Substitutions in a nanobody against a Scytonema transglutaminase-like protein

The target was a transglutaminase-like domain-containing protein from Scytonema.

Target sequence: MKKKNLPANSPCEVLQTILAPYAAMKHLDCQDLARVIITVLAEIDIPYEVFVGRVSYQKWQSPKHIWIDIHGEMRIDFRLKHCTRLQADMISSKTMPYGVFNPYDFPEYVYRGDAIYMTVPPKPILEEILDPMRREPVDCSFY

Starting nanobody, numbered sequentially rather than by an antibody scheme: EVQLVESGGGLVQAGGSLRLSCVASGIDVRLNLVAWYRQPPGNERDWVATIFYRAIFYADSVKGRFTVSRDNAKNTLYLQMNSLEPEDTATYYCWDYKNKIWGQGTLVTVSS

Predicted starting complex, target first:
């Protein structure tokens, strides 16, 4: 008997598979990655909200950070770890939110921010954003 | 109150076509991850296809032969099955990931 076929992919897993190639592009800072992500979400017709704010874990607080929410059940954040690399002793990578996840699965990480309007870039601008020769290496610190 | 109802199954000769329907109530098929599965006689359920917003994914065994579509006004998913083979014989189910709900299934029998 073959092993049981369980439903394989959650919405978070499906969306993370779609977005992972862009998240792997090291030259994209948090804002440019968000612009690429919302382009993909718009193309597949997923409503979203873009947020700017800060993430808190115990006594640690991130610098200004950007993330994307979908219907309160999915959060997109591939860059939180980049904000903590100088403070590794307070953060367990096993418990840190990464990728596309349900915020309820990470209750110790408090995201506080405001929704912002972010324009989906026109195709020529998107091509410039994706070109690794036009950008410096990514750093999620911004002011 | 969440319910999925499959229909359109039947007996068809190899090489033929059939269109299955999955009518949903209590959920919006546009906004949820919904999948088609099939259970061949005496076997486990196998994944067939998934629709997630406008992204659609197929199992390798059905690519090019099966097509998923959606009618938002009727809150209905379709599975168009072409070039049917006897190995496609199964009870076909739709599945809603959010609520973990299966439909009751619709039987497809493909004869030689």

Every structure and outcome here was computed, and none was measured in a lab.

Step 1, R54K in the binder's CDR2, ranked higher than the starting design and became the running best. Arg54 had lain against target Ile44 and Asp45, with a hydrogen bond between its backbone and that of Ile44. Lys54 kept this arrangement and the positive charge, so the contacts did not explain the gain.

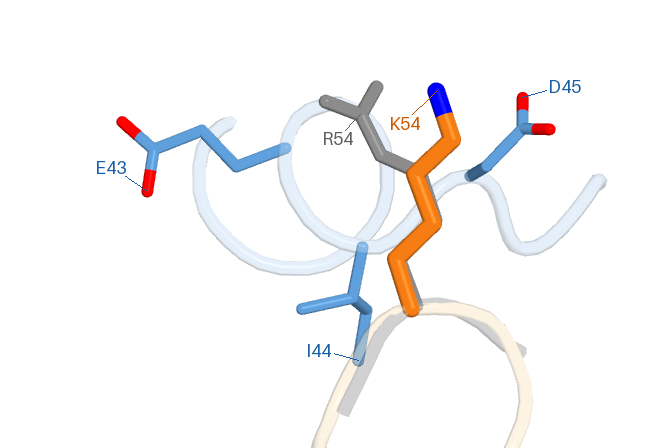
R54K beside target Glu43, Ile44 and Asp45, with the old side chain in gray, the new one in orange and the target's residues in blue. These views use one predicted model apiece and draw its polar contacts as dashes; some don't hold up in repeat predictions, and the text doesn't count them.

Step 2 made L31I/F52W, and predicted binding was stronger, so both substitutions were carried forward. Binder position 31, in CDR1, had no stable contact with the target as leucine or isoleucine. Phe52 had touched target Pro11, Val14 and Ile46, while Trp52 also reached Leu15 and Met74. The larger indole plausibly covered this hydrophobic patch more fully, although the pairing left the credit unassigned.

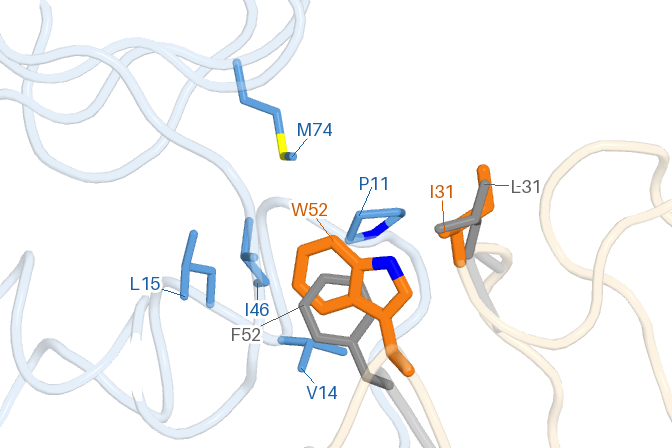
L31I/F52W, shown with target Pro11, Val14, Leu15, Ile46 and Met74.

In step 3, F57D/Y97P came out behind in the prediction and was dropped. Binder Phe57 had rested on target Val14 and Ile18, whereas Asp57 found no lasting partner. In CDR3, Tyr97 had covered target Asn9, Ser10 and Pro11, but Pro97 only grazed Asn9. A carboxylate is a poor match for nonpolar surface, and proline both removes the aromatic ring and constrains the loop, so either substitution could have been responsible.

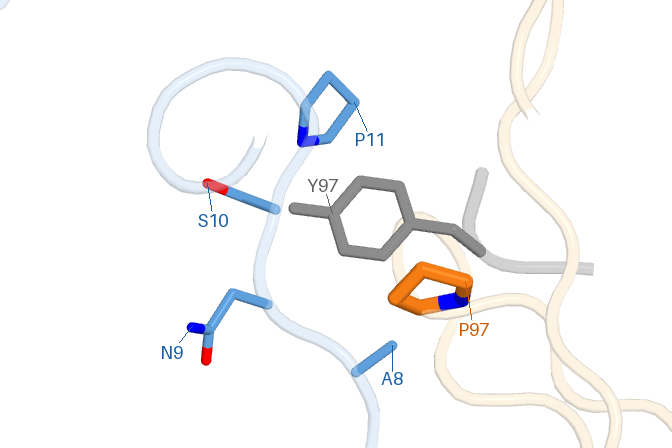
Y97P, shown with target Ala8, Asn9, Ser10 and Pro11.

Step 4, Y53L, ranked far lower and was not kept. Binder Tyr53 had lain across target Asp45, Ile46 and Pro47. With leucine, the nanobody could not be placed reliably on the target, leaving no new contacts to interpret. The result suggested that hydrophobicity alone could not replace tyrosine's flat ring and hydroxyl.

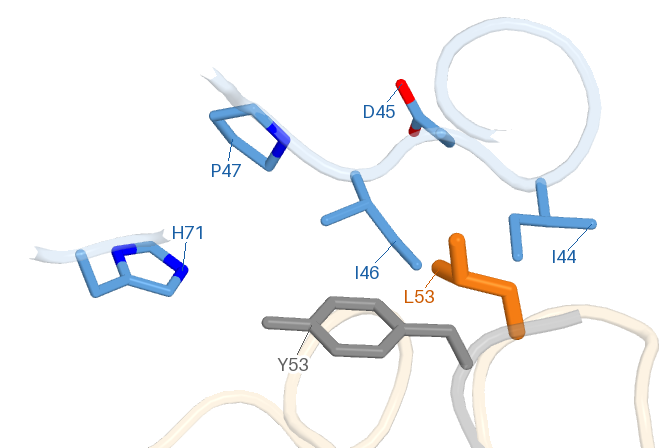
Y53L, shown with target Ile44, Asp45, Ile46, Pro47 and His71.

With F57L in step 5, predicted binding was much stronger, and this variant became the running best. Binder Phe57 had contacted Val14 and Ile18 on a target helix, and Leu57 met Val14 and Thr17 instead. Elsewhere, binder Leu33 exchanged target Val14 for Asn9 and Ser10, binder Thr50 gained a hydrogen bond to the backbone of target Ala8, and binder Tyr97 lost target Asn9. The smaller, still nonpolar side chain may have let the nanobody settle more closely against the loop preceding the helix.

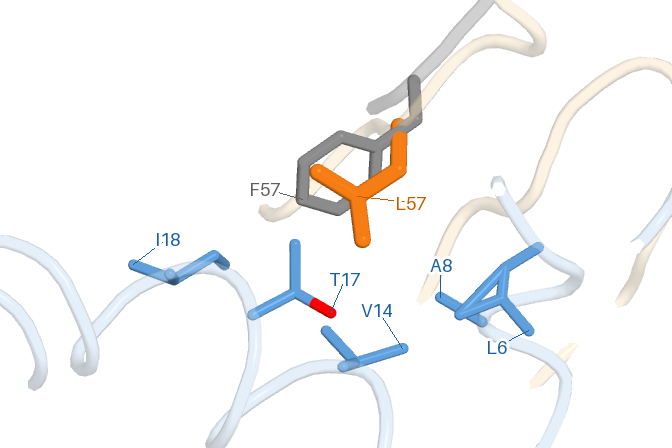
F57L, shown with target Leu6, Ala8, Val14, Thr17 and Ile18.

Step 6 combined A55V/Y97D and ranked lower, leaving the running best unchanged. Binder Val55 kept alanine's contact with target Ile44 and added Ile18, while Asp97 stayed against target Ser10 and Pro11 as tyrosine had. However, binder Thr50 lost its hydrogen bond to target Ala8, and binder Tyr53 no longer rested against target Asp45 and His71. These indirect losses may have mattered, but they could not be traced to either substitution alone.

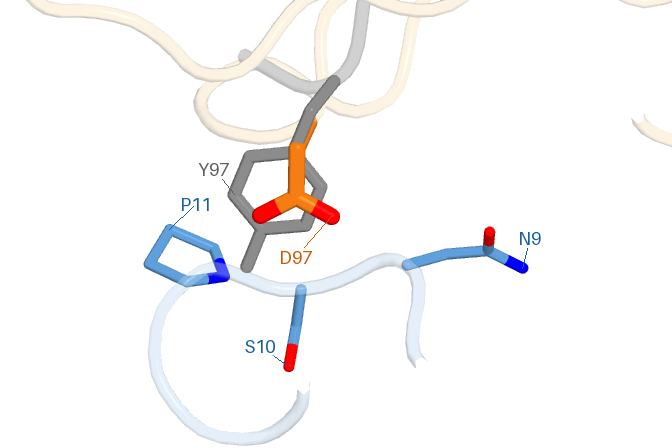
Y97D, shown with target Asn9, Ser10 and Pro11.

L33I, in step 7, came out far behind in the prediction and was set aside. Leu33, in the binder's CDR1, had touched target Asn9, Ser10 and Pro11, and Ile33 retained only Ser10 and Pro11. Target Asn9 gained contact with binder Tyr97 but lost binder Trp95, and the bond from binder Thr50 to target Ala8 disappeared. Since the isomers are alike in size and hydrophobicity, shape was the likely cause, with isoleucine branching closer to the backbone.

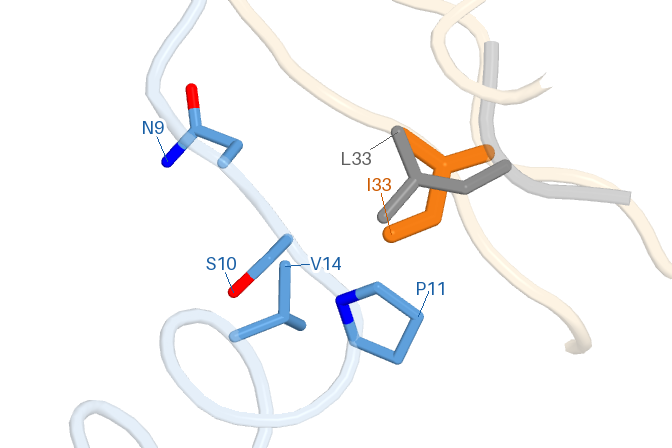
L33I, shown with target Asn9, Ser10, Pro11 and Val14.

Step 8, W52F/L57F, made predicted binding much weaker, so Trp52 and Leu57 stayed. Binder Phe52 touched only Pro11 of the target patch that tryptophan had covered. Phe57 returned to target Val14 and Ile18, binder Leu33 moved from target Asn9 and Ser10 back to Val14, and binder Tyr37 lost its hydrogen bond to target Asn9. Much of this reversed step 5, so the separate cost of W52F remained unknown.

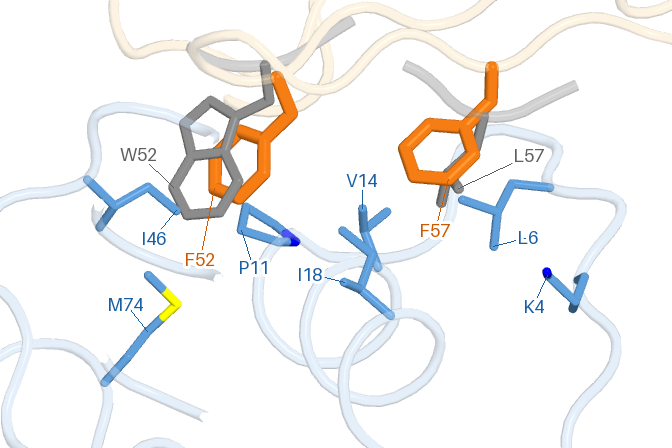
W52F/L57F, shown with target Lys4, Leu6, Pro11, Val14, Ile18, Ile46 and Met74.

In step 9, Y97I ranked far lower than the running best and was discarded. Binder Tyr97 had sat against target Ser10 and Pro11, whereas the isoleucine variant gave no dependable model of the complex. Aromatic rings often stack well on proline, and a branched aliphatic side chain may have been a poor substitute for that flat face.

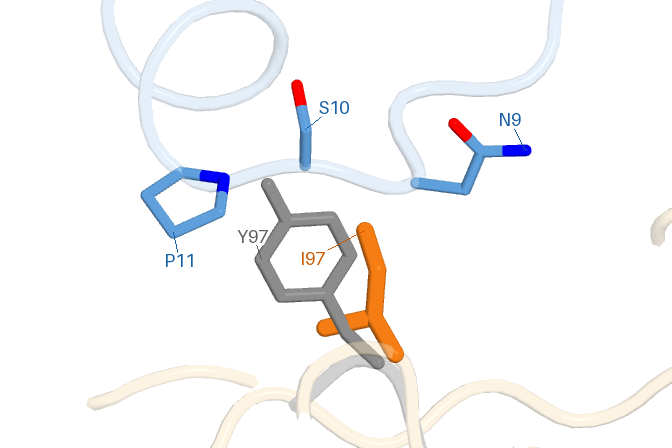
Y97I laid onto the earlier design's pose, with target Asn9, Ser10 and Pro11.

Step 10 tried Y53G, for which predicted binding was much weaker, and tyrosine was retained. In the running best, Tyr53 contacted target Asp45, Ile46, Pro47 and His71, and also hydrogen-bonded to His71. Gly53 merely brushed target Ile44. Removing the side chain gave up those interactions and may also have loosened CDR2.

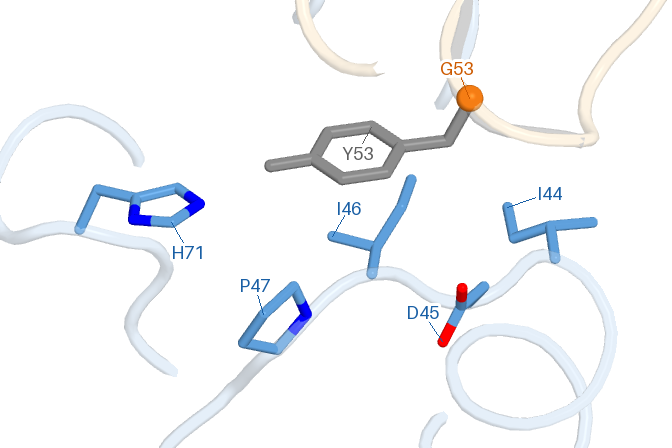
Y53G, shown with target Ile44, Asp45, Ile46, Pro47 and His71.

Step 11, L33V, came out behind in the prediction and was not adopted. Binder Val33 held target Pro11 but lost leucine's contacts with Asn9 and Ser10. Target Asn9 again traded binder Trp95 for Tyr97, and binder Tyr37 picked up target Leu6. Valine branches early, like isoleucine, yet it cost less despite touching less of the target, perhaps because the bond from binder Thr50 to target Ala8 survived.

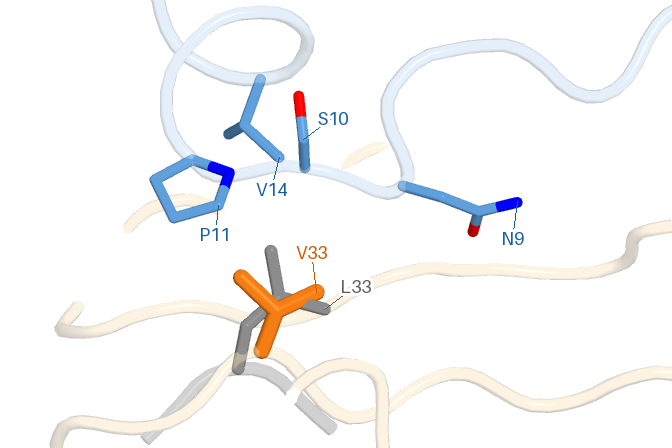
L33V, shown with target Asn9, Ser10, Pro11 and Val14.

With Y53S in step 12, the design ranked lower, and the running best stood. Binder Ser53 gave up the ring's contacts and the bond to target His71, but formed hydrogen bonds to the backbone of target Ile44 and Asp45. That partial compensation may explain why serine cost less than glycine or leucine.

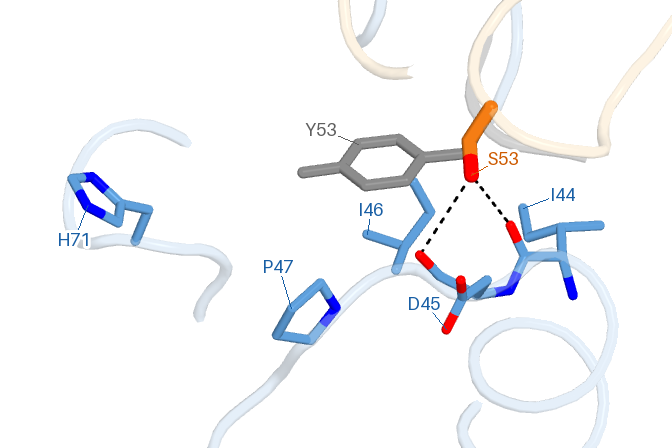
Y53S, shown with target Ile44, Asp45, Ile46, Pro47 and His71.

Step 13 introduced L33E, which fell far behind in the prediction and was dropped. Where binder Leu33 had fitted against target Asn9, Ser10 and Pro11, Glu33 only skimmed those residues and Val14. The nanobody shifted on the target, and its Thr50 lost the bond to target Ala8. Burying a carboxylate without a positive partner is costly, which probably made glutamate unsuitable here.

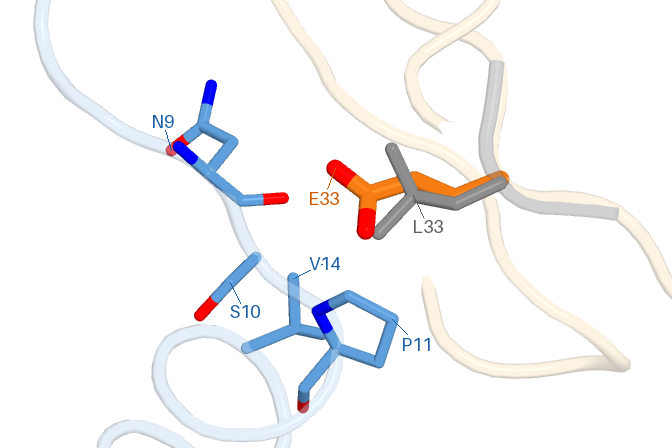
L33E, shown with target Asn9, Ser10, Pro11 and Val14.

For W52A, in step 14, predicted binding was much weaker, and the substitution was not kept. Binder Trp52 had spanned target Pro11, Val14, Leu15, Ile46 and Met74, and with alanine no reliable arrangement of the complex emerged. A methyl group could cover little of that surface, which supported reading the large ring as a hydrophobic anchor.

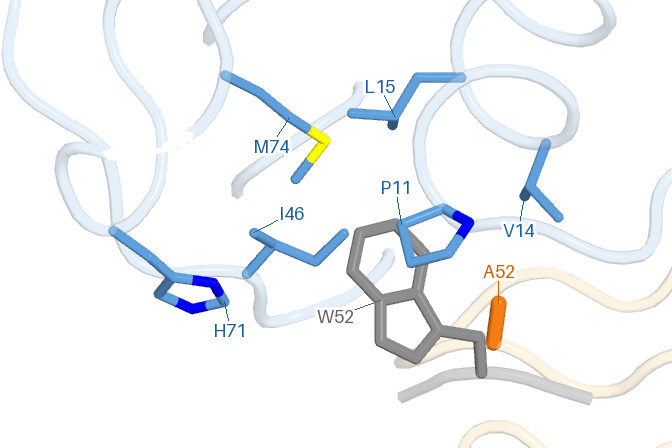
W52A laid onto the earlier design's pose, with target Pro11, Val14, Leu15, Ile46, His71 and Met74.

Step 15, Y53Q, ranked far lower and was set aside. Binder Gln53 kept only target Ile46 from tyrosine's contacts. Although glutamine can form hydrogen bonds, it reproduced neither tyrosine's bond to target His71 nor serine's bonds to the target backbone. Polarity apparently helped only when the geometry suited it.

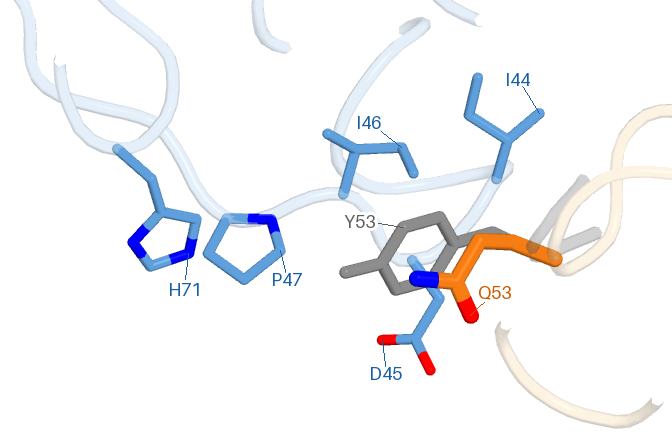
Y53Q, shown with target Ile44, Asp45, Ile46, Pro47 and His71.

Step 16 made Y97D on its own, and it came out behind in the prediction, so Tyr97 stayed. Binder Asp97 made only glancing contact with target Ser10 and Pro11, which the ring had covered, and binder Trp95 lost target Asn9. Y97D was thus enough to produce a setback like that of step 6, while the effect of A55V remained unresolved. The contacts did not show why aspartate cost less than isoleucine.

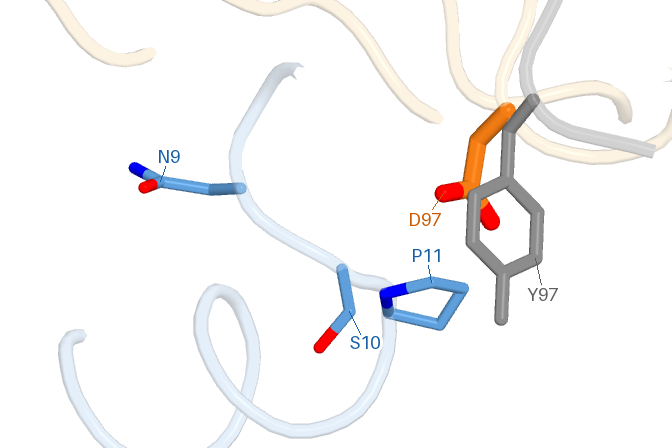
Y97D, shown with target Asn9, Ser10 and Pro11.

The overall best was the design from step 5, carrying L31I/F52W/R54K/F57L. It ranked far higher than the starting nanobody, and its interface was predicted with confidence.

Final sequence: EVQLVESGGGLVQAGGSLRLSCVASGIDVRINLVAWYRQPPGNERDWVATIWYKAILYADSVKGRFTVSRDNAKNTLYLQMNSLEPEDTATYYCWDYKNKIWGQGTLVTVSS

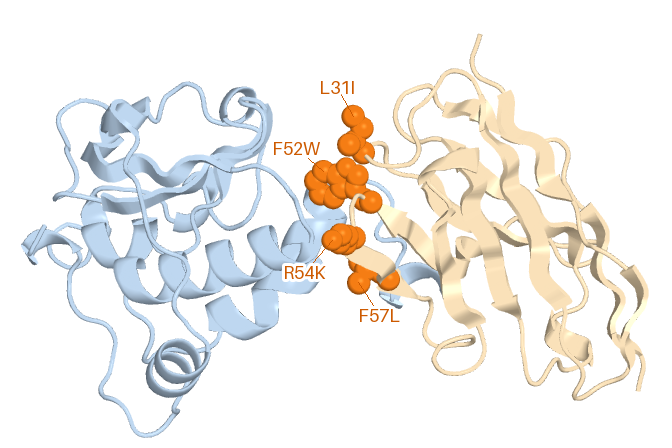
The whole final complex, with the target in pale blue, the binder in pale orange and the side chains that differ from the start as orange spheres.

The predictions favored a binder that covered the target's hydrophobic patch with CDR2 while fitting closely against the target stretch from Asn5 to Pro11. In CDR2, that meant a large aromatic at 52, with tryptophan reaching from target Pro11, Val14 and Leu15 to Ile46 and Met74. It also meant tyrosine at 53, lying along target Asp45 to Pro47 and bonding to His71, and leucine rather than phenylalanine at 57, against target Val14 and Thr17. Lysine was preferred to arginine at binder position 54 for no evident reason, and Ile31 was never tested alone.

Outside CDR2, the predictions favored leucine at binder position 33 and tyrosine at 97, both against target Ser10 and Pro11. The modelled interface also included binder Trp47 against target Leu6, Pro7 and Ala8, and hydrogen bonds from binder Tyr37, Thr50 and Asp60 to target Asn9, Ala8 and Asn5, respectively, though none of these binder positions was varied. The changes to avoid, as predicted, were trimming position 52 to alanine, replacing the tyrosine at 53 or 97 with a nonaromatic residue, and placing a β-branched or acidic side chain at 33.